The starting design was an antibody Fv modelled against a bacterial transcriptional regulator of the PadR family, its loops resting across the target's helices and neighbouring strands. All structures and binding outcomes here were computed, and none came from an experiment.

Target: MLHGYRSRKDMPEPKGKKARPEQGKRERYMQPSILLGLYPKPSYGYELIQNIQRFGFVEGQAPPGMIYRHLHQLEGDGLVSSEWDTGAGPAKRMYRLTEEGRQMLALWVEYMERQARNLSAFVEQYRSTRAAGSAEPS

Starting design: VH: QVQLQESGAGLVKPSETLSLTCGVAGGPISEYVWSWIRQPPGKGLEWIGEILGEGITNYNPSLKSRVTISVDTSKSQFSLKLSSVTAADTAVYYCARSDIDSPPPLYFVYWGQGTLVTVSS VL: DIQMTQSPSILSASVGDRVTITCRASQSVSDYLAWYQQKPGKAPTLVIYDATSLHYGVPSRFSGTESGTEFTLTISSLQPDDFATYYCQQYYRDNYTFGQGTKLEIK

A model of the two together, with the target as the first chain:
């Protein structure tokens, strides 16, 4: 069960940036997508933006600015941290999941599992009803 | 050393397609957000669209139906196609880079010098 | 879309003057606002990012402020090199929009 107190309205404002992006359908699952993208390993923003496109909660493309704004909100909330990677090239910010971020991701997964079960039950009810009524075509 | 240079035809006939290329240097092309921005003579700036990697595009809604931005990694270039042009599309066209991971992010630090495209009936 | 409205459209001033250019957003853009300088025949150059942060190499006489949806660019002591057109730009939403520009003319 997602704790009811972990809705987007209940989450802390990002440190250093006010999170007032337009709240549309594209942004609904941006938080869990970013957290999952960082779960296997730390990433640069440009890698993360490309990698999360495959999670299917955005219409195949999430604009870079949207992901950037959510990353900074999550960092302000303590779910993500970053540090400068000063390797051979220009300094780039590398993002990683915090322990709090791992816990939040687990809550998201629990919530999404419940929603998936609910959706499956609905579909199964329809299919059972249609199968029972298939001898009486409309 | 970051460098951007626009090229393409400076004269395009109405109803045809405006086509521009920006040659880039100063880092792997897939690591940055690349934009096209235009400025009609004597007027202000209008953002056209952006691309990250080979397929993540975002276009100005007022132009979206006519715009295609693409990357050619092998040539270190990205391009603009604007279809069905009219005299209203006459402008200086700039390519620009922004960086999602380094300061300053999401705004345009590096610009090409611009190229004038005239749409003449 | 977020409309950016600059004022004044044209500003005439003398060397040494303190000048202020205003940009107002039609809705909140947080501090996701940049200021650009553009000289005739040249591409724009970044002056201010994140509403108040001075871009590297920009003279300290330039500064930016934010109050709600109103942003200012101030030049504390105008120099001849500051003659240009100035644009604000929001990057809060993914349709990036610019103000219409302020032409700064030196008397």
């Amino acid at each position: 069960m997602l704790h009811g107190y972990r809705s987007r309205k209940d989450m802390p404002e990002p440190k250093g940036k006010k999170a007032r992006p337009e709240q549309g359908k594209r942004e609904r699952y941006m938080q869990p997508s970013i957290l999952l993208g960082l779960y296997p390993k730390p990433s640069y923003g440009y890698e993360l933006i490309q990698n999360i496109q495959r999670f299917g909660f955005v219409e195949g493309q999430a604009p870079p600015g949207m992901i950037y704004r959510h990353l900074h909100q999550l960092e302000g909330d303590g779910l993500v941290s970053s540090e400068w990677d000063t390797g051979a090239g220009p300094a780039k910010r590398m993002y990683r999941l915090t322990e709090e971020g791992r816990q939040m991701l687990a809550l998201w997964v629990e919530y999404m599992e419940r929603q998936a079960r609910n959706l499956s039950a609905f579909v199964e009810q329809y299919r059972s009803t249609r199968a029972a009524g298939s001898a009486e075509p409309s | 050393q970051v460098q951007l240079q626009e090229s393409g035809a400076g004269l395009v006939k109405p109803s045809e397609t405006l086509s521009l290329t920006c040659g880039v240097a100063g880092g792997p092309i897939s690591e940055y957000v690349w934009s096209w921005i235009r400025q009609p003579p004597g007027k202000g700036l209008e953002w056209i669209g952006e691309i990250l990697g080979e397929g993540i595009t975002n276009y100005n809604p007022s132009l979206k139906s006519r715009v295609t931005i693409s990357v050619d990694t092998s040539k270190s270039q990205f391009s603009l196609k604007l279809s069905s042009v009219t005299a209203a599309d006459t402008a200086v066209y700039y390519c620009a880079r922004s960086d999602i991971d380094s300061p300053p992010p999401l705004y345009f630090v590096y610009w090409g010098q611009g190229t004038l495209v005239t749409v003449s009936s | 879309d977020i409309q950016m409205t600059q004022s004044p459209s044209i500003l005439s001033a003398s060397v040494g003057d303190r000048v202020t250019i205003t940009c107002r957003a039609s809705q909140s853009v947080s501090d996701y606002l940049a200021w650009y300088q553009q000289k005739p025949g040249k591409a724009p150059t970044l002056v201010i990012y994140d509403a108040t942060s001075l871009h590297y190499g920009v003279p300290s006489r330039f500064s930016g402020t934010e109050s709600g949806t109103e942003f200012t660019l101030t030049i504390s002591s105008l120099q001849p090199d500051d003659f240009a057109t100035y644009y604000c730009q929001q990057y809060y939403r993914d349709n990036y929009t610019f103000g219409q520009g302020t032409k700064l003319e030196i008397k």

H: and L: mark the antibody's heavy and light chains, each numbered sequentially, and unprefixed residues belong to the target. CDR-H2 lay against Tyr46, Ile49 and Pro64, while CDR-H3 stretched from Tyr68 to Trp84 and Lys92. The light chain gathered around Arg69.

## Trial 1: Arginine in CDR-L1

L:Tyr32→Arg made the modelled interaction far weaker. The tyrosine had rested against Arg69, so the substitution probably brought two positive charges together. The variant could not be placed reliably, which left that explanation tentative.

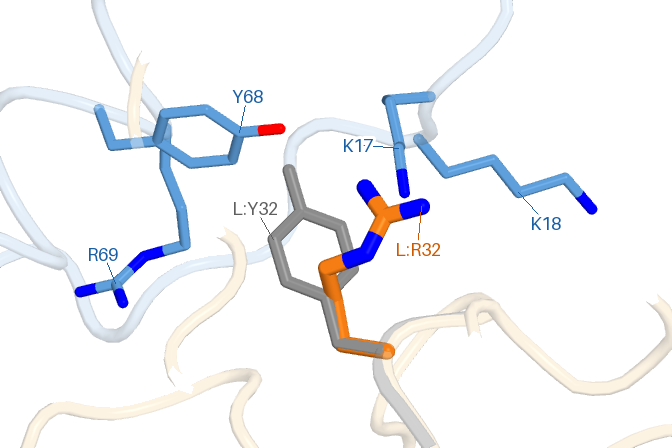
L:Tyr32→Arg is overlaid on the earlier pose near Tyr68 and Arg69, with the old side chain gray, the new one orange and target residues blue. Here and below, any dashes link polar atoms that lie close in one sampled model; only those that persist from model to model count as bonds in the text.

## Trial 2: Heavy position 32

H:Tyr32→Ile, in CDR-H1, was predicted to diminish binding sharply. The tyrosine had only grazed Lys92, and the variant had no dependable pose, so contacts did not explain the loss. Perhaps the ring supported the loop's shape.

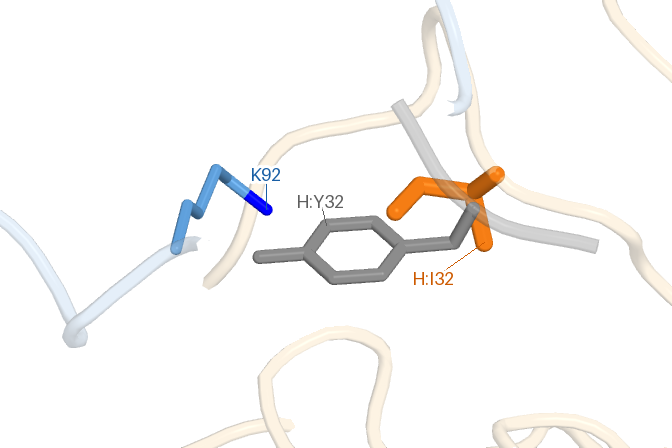
H:Tyr32→Ile is shown beside Lys92, overlaid on the earlier pose.

## Trial 3: Three nonpolar side chains

Together, H:Val33→Ala, H:Leu52→Met and L:Tyr92→Phe were expected to reduce affinity greatly. The CDR-H1 valine and CDR-H2 leucine had both touched Pro64, the leucine also covering Tyr46 and Ile49, while the CDR-L3 tyrosine met Pro21. A snug hydrophobic fit may have loosened, but the new placement was uncertain and no single substitution could be blamed.

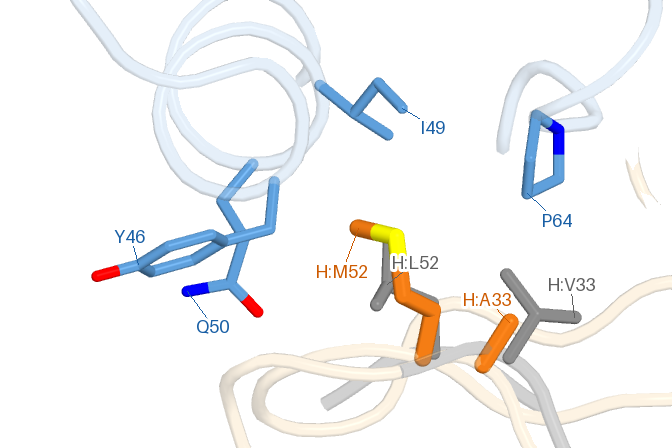
H:Leu52→Met and H:Val33→Ala appear with Tyr46, Ile49 and Pro64.

## Trial 4: CDR-H1, CDR-H2 and CDR-L3

H:Glu31→Ile, H:Gly55→Ser and L:Tyr92→Trp left predicted binding about the same. In a shifted pose, the isoleucine gave up glutamate's hydrogen bond to Tyr46 and salt bridge to Lys92. The serine kept a backbone hydrogen bond to Gln61, and the larger tryptophan added packing against Gln23, Arg69 and Gln73. Gains and losses may have cancelled. The starting design remained the template, the best so far and the basis for the next trial.

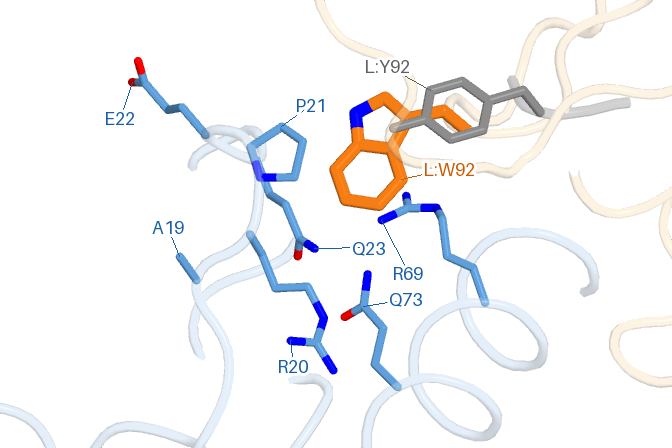
L:Tyr92→Trp is drawn among Pro21, Gln23, Arg69 and Gln73.

## Trial 5: A valine and two aspartates

The modelled interaction got much weaker with H:Val33→Met, H:Asp99→Tyr and L:Asp31→Gln. Previously, the valine had leaned on Pro64, the CDR-H3 aspartate had brushed Lys92, and the CDR-L1 aspartate had paired with Lys17. Added bulk or lost negative charge could have mattered, but no trustworthy pose emerged.

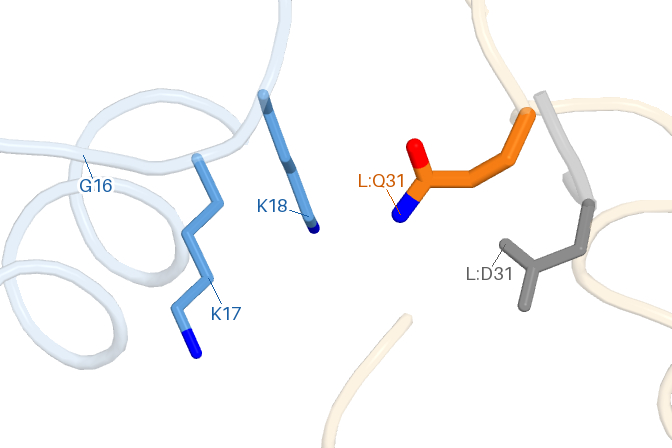
L:Asp31→Gln appears near Lys17 and Lys18.

## Trial 6: Glycine in CDR-H3

H:Asp101→Gly was expected to reduce affinity severely. The aspartate had nestled against Tyr44 and Lys92 and hydrogen-bonded to the backbone of Gly45, Tyr46 and Arg93. Glycine presumably removed the side chain's anchoring and loosened the loop, although its placement was unresolved.

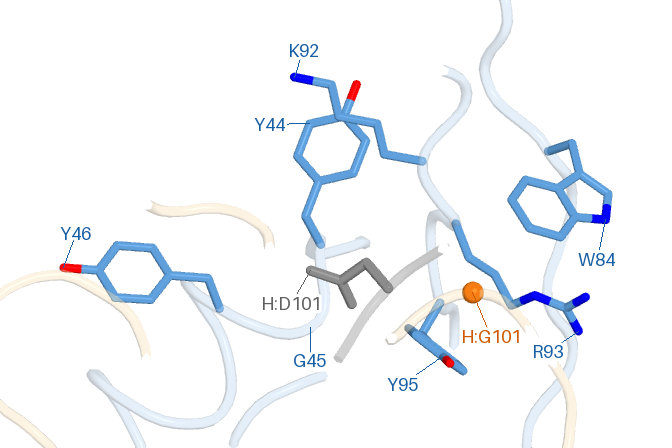
H:Asp101→Gly is shown with Gly45, Tyr46, Lys92 and Arg93.

## Trial 7: Arginine in CDR-H3

H:Asp101→Arg was predicted to diminish binding by a wide margin. No reliable pose was found, but a long cation would plausibly fail to replace aspartate's hydrogen bonds and be repelled by Lys92 and Arg93.

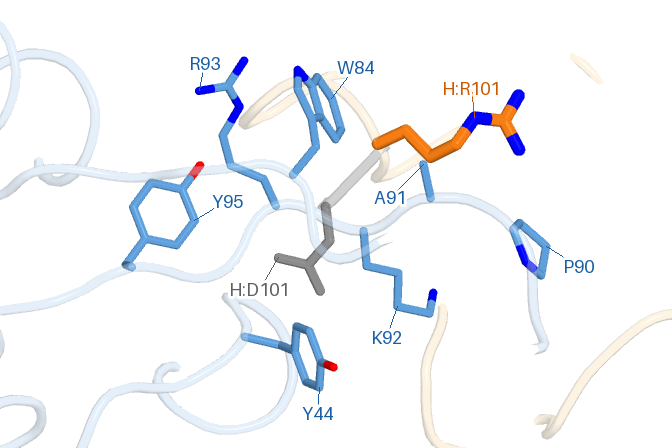
H:Asp101→Arg is overlaid on the earlier pose beside Trp84, Lys92 and Arg93.

## Trial 8: Isoleucine at heavy position 31

On its own, H:Glu31→Ile was predicted to boost binding, and the variant became the template. This CDR-H1 residue lost its hydrogen bond and salt bridge but stayed against Tyr46 and Lys92. It also reached Pro90, as did H:Pro28. Exposed polar bonds compete with water, so covering the tyrosine and proline rings may have been worth more. The accompanying substitutions in trial 4 had apparently masked this benefit.

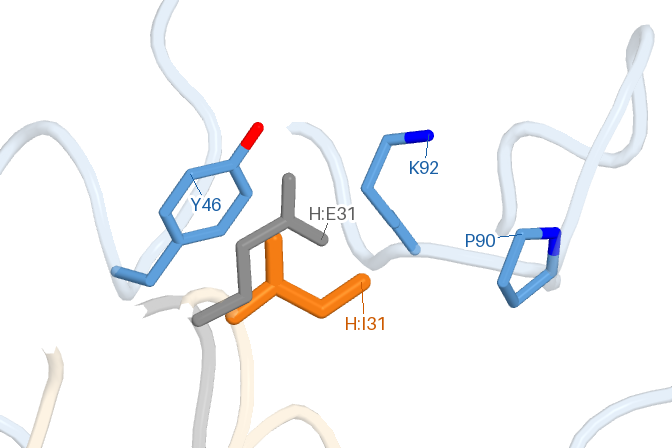
H:Glu31→Ile appears with Tyr46, Pro90 and Lys92.

## Trial 9: CDR-L1 and CDR-L3

L:Ser30→Gly, L:Tyr32→Trp and L:Tyr92→Gln were jointly expected to enhance affinity, and all three were carried forward. Glycine dropped a marginal contact with Ala19. Tryptophan lay against Arg69 and His72, as the template's tyrosine had. Glutamine released Pro21 and Glu22 but preserved the backbone hydrogen bond to Arg69. A broader aromatic face may have suited that arginine, though no substitution was tested separately.

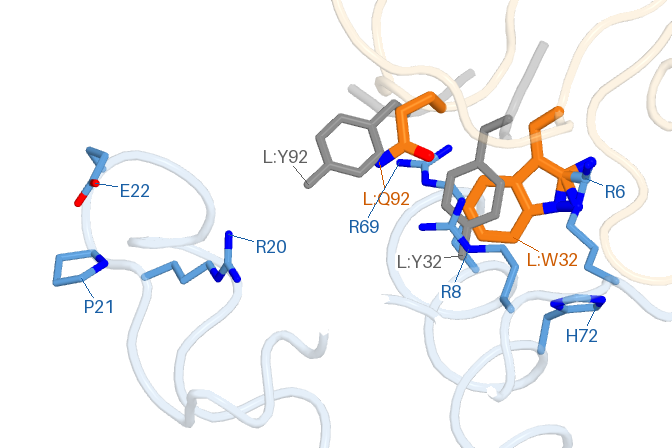
L:Tyr92→Gln and L:Tyr32→Trp are drawn with Pro21, Glu22, Arg69 and His72.

## Trial 10: Heavy position 30

With H:Ser30→Asn, the modelled interaction was essentially unchanged, and the template stood. Both small polar residues merely skimmed Tyr46 and Gln50, suggesting that this CDR-H1 position contributed little.

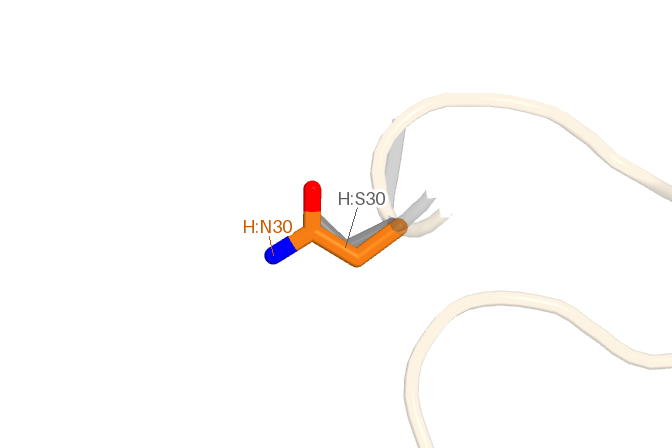
H:Ser30→Asn is shown with the old binder laid onto the new pose and no target residue near enough to draw.

## Trial 11: Threonine at heavy position 31

H:Ile31→Thr made the modelled interaction weaker. Threonine still met Tyr46, but the pose moved, and both this residue and H:Pro28 lost Pro90. Although branched like isoleucine, threonine is smaller and more polar, and probably covered the patch less well.

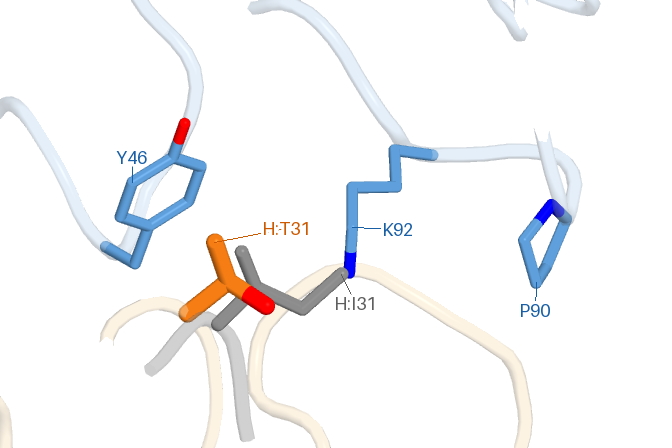
H:Ile31→Thr appears beside Tyr46, Pro90 and Lys92.

## Trial 12: Glutamate at heavy position 31

The reversion H:Ile31→Glu was expected to reduce affinity. The hydrogen bond to Tyr46 and salt bridge to Lys92 returned, but the pose shifted, the Pro90 contacts disappeared and H:Leu52 left Tyr46. Nonpolar packing again seemed more valuable here, and isoleucine stayed.

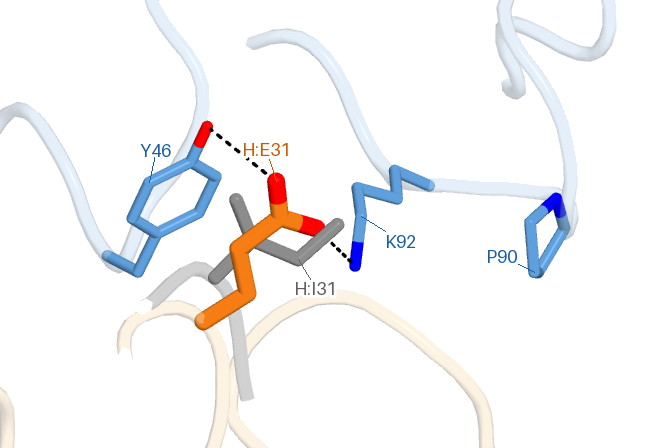
H:Ile31→Glu is drawn with Tyr46, Pro90 and Lys92.

## Trial 13: The light-chain framework

L:Tyr49→Phe made no appreciable difference to predicted affinity and was not kept. Tyrosine had lacked a consistent target contact, whereas phenylalanine reached Pro12. Meanwhile H:Ile31 lost Pro90, possibly offsetting that gain.

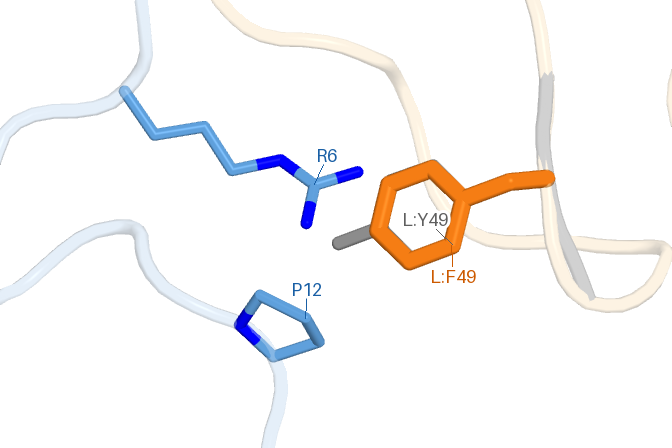
L:Tyr49→Phe appears near Arg6 and Pro12, with the old binder laid onto the new pose.

## Trial 14: Isoleucine in CDR-H3

H:Asp101→Ile was predicted to diminish binding. In this template the aspartate only lightly touched Trp84 and Lys92, whereas isoleucine pressed against Tyr5, Pro12, Trp84 and Ala91. Elsewhere, H:Ile31 lost Pro90. The added packing did not explain the decline, but taken with glycine and arginine, it suggested a preference for a short acid near Lys92 and Arg93.

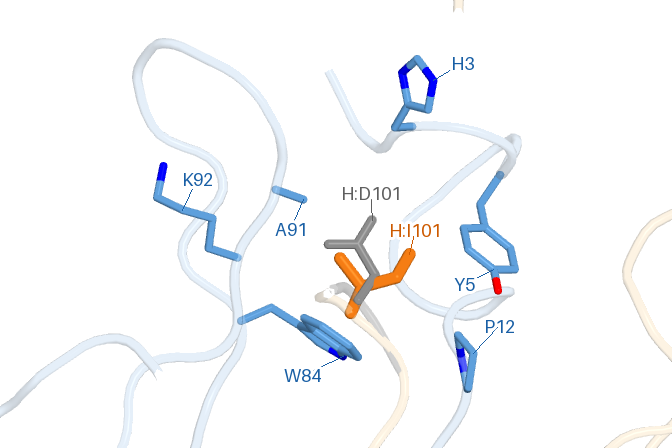
H:Asp101→Ile is shown among Tyr5, Pro12, Trp84 and Ala91, with the old binder laid onto the new pose.

## Trial 15: Light position 91

The modelled interaction got stronger with L:Tyr91→Ala, which joined the template. Both residues bonded to Arg69 through the CDR-L3 backbone, a contact that needed no ring. Elsewhere, L:Trp32 gained Tyr68, L:Asp94 gained Met66, and H:Asp101 formed a hydrogen bond to Tyr95. Removing bulk may have let the surrounding loops settle against the target.

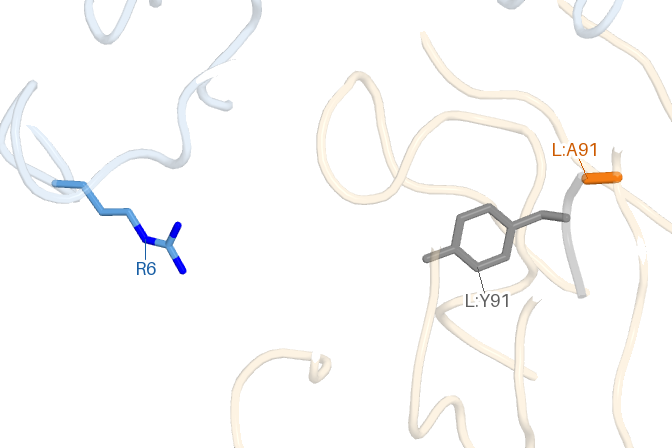
L:Tyr91→Ala is drawn with Arg6.

## Trial 16: CDR-H1, CDR-H2 and CDR-L2

Combining H:Val33→Ile, H:Gly53→Glu and L:Tyr56→Arg was expected to reduce affinity steeply. Isoleucine retained Pro64, glutamate added a hydrogen bond to Gln50, and the light-chain position remained without a stable partner. However, the pose moved, parting H:Pro28 and H:Ile31 from Pro90 and H:Leu52 from Tyr46. Extra heavy-chain bulk may have displaced the loops, though individual effects were not separated.

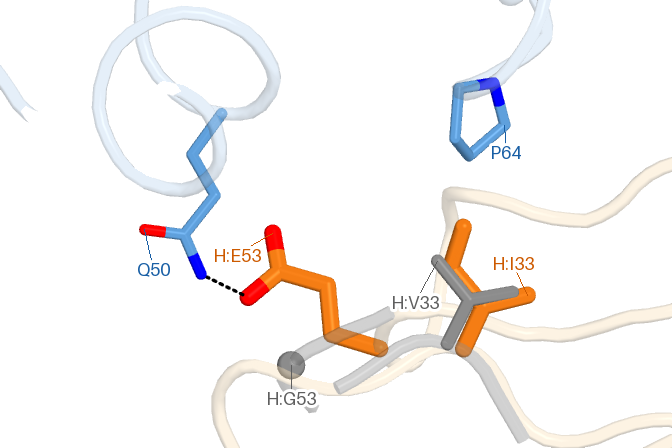
H:Val33→Ile and H:Gly53→Glu appear with Gln50 and Pro64.

## Trial 17: Light position 32

L:Trp32→Arg left the modelled interaction far weaker. The CDR-L1 tryptophan had spanned Lys18, Tyr68, Arg69 and His72, of which arginine kept only His72 in a shifted pose. It gained a salt bridge to Glu75 but approached the positive Arg93. As in trial 1, trading an aromatic face for a cation seemed ill suited to this basic surface.

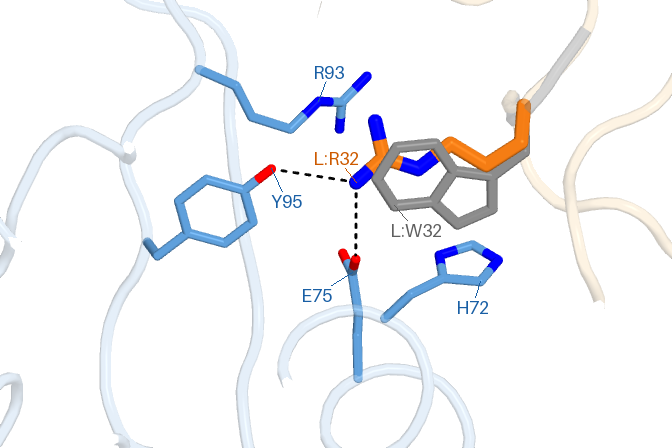
L:Trp32→Arg is shown near His72, Glu75 and Arg93, with the old binder laid onto the new pose.

## The resulting design

The best design came from trial 15 and carried H:Glu31→Ile, L:Ser30→Gly, L:Tyr32→Trp, L:Tyr91→Ala and L:Tyr92→Gln. Its interface was modelled with confidence, and its predicted binding was far stronger than the starting design's.

Final design: VH: QVQLQESGAGLVKPSETLSLTCGVAGGPISIYVWSWIRQPPGKGLEWIGEILGEGITNYNPSLKSRVTISVDTSKSQFSLKLSSVTAADTAVYYCARSDIDSPPPLYFVYWGQGTLVTVSS VL: DIQMTQSPSILSASVGDRVTITCRASQSVGDWLAWYQQKPGKAPTLVIYDATSLHYGVPSRFSGTESGTEFTLTISSLQPDDFATYYCQQAQRDNYTFGQGTKLEIK

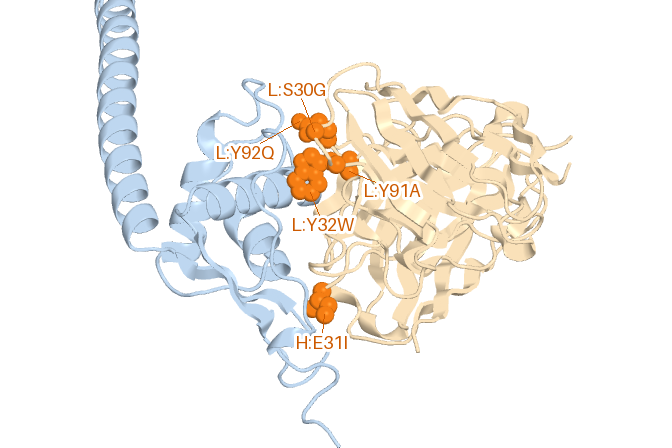
The whole final complex shows the target in pale blue, the binder in pale orange and side chains that differ from the start as orange spheres.

On the heavy chain, the predictions favored hydrophobic H:Ile31 against Tyr46 and Pro90, and short, acidic H:Asp101 beside Trp84, Arg93 and Tyr95. Aliphatic H:Val33, H:Leu52 and H:Ile56 covered the patch around Ile49 and Pro64, though none was varied alone.

On the light chain, they favored an aromatic residue at position 32 against Arg69 and His72, and a small one at position 91. The backbones of L:Ala91 and L:Gln92 held Arg69, while the acids L:Asp94 and L:Asp31 paired with Arg69 and Lys18, respectively.

The predictions argued against arginine at light position 32, replacing H:Asp101, removing the ring of H:Tyr32, and giving up nonpolar packing at heavy position 31 for a polar side chain, even one that offered a salt bridge.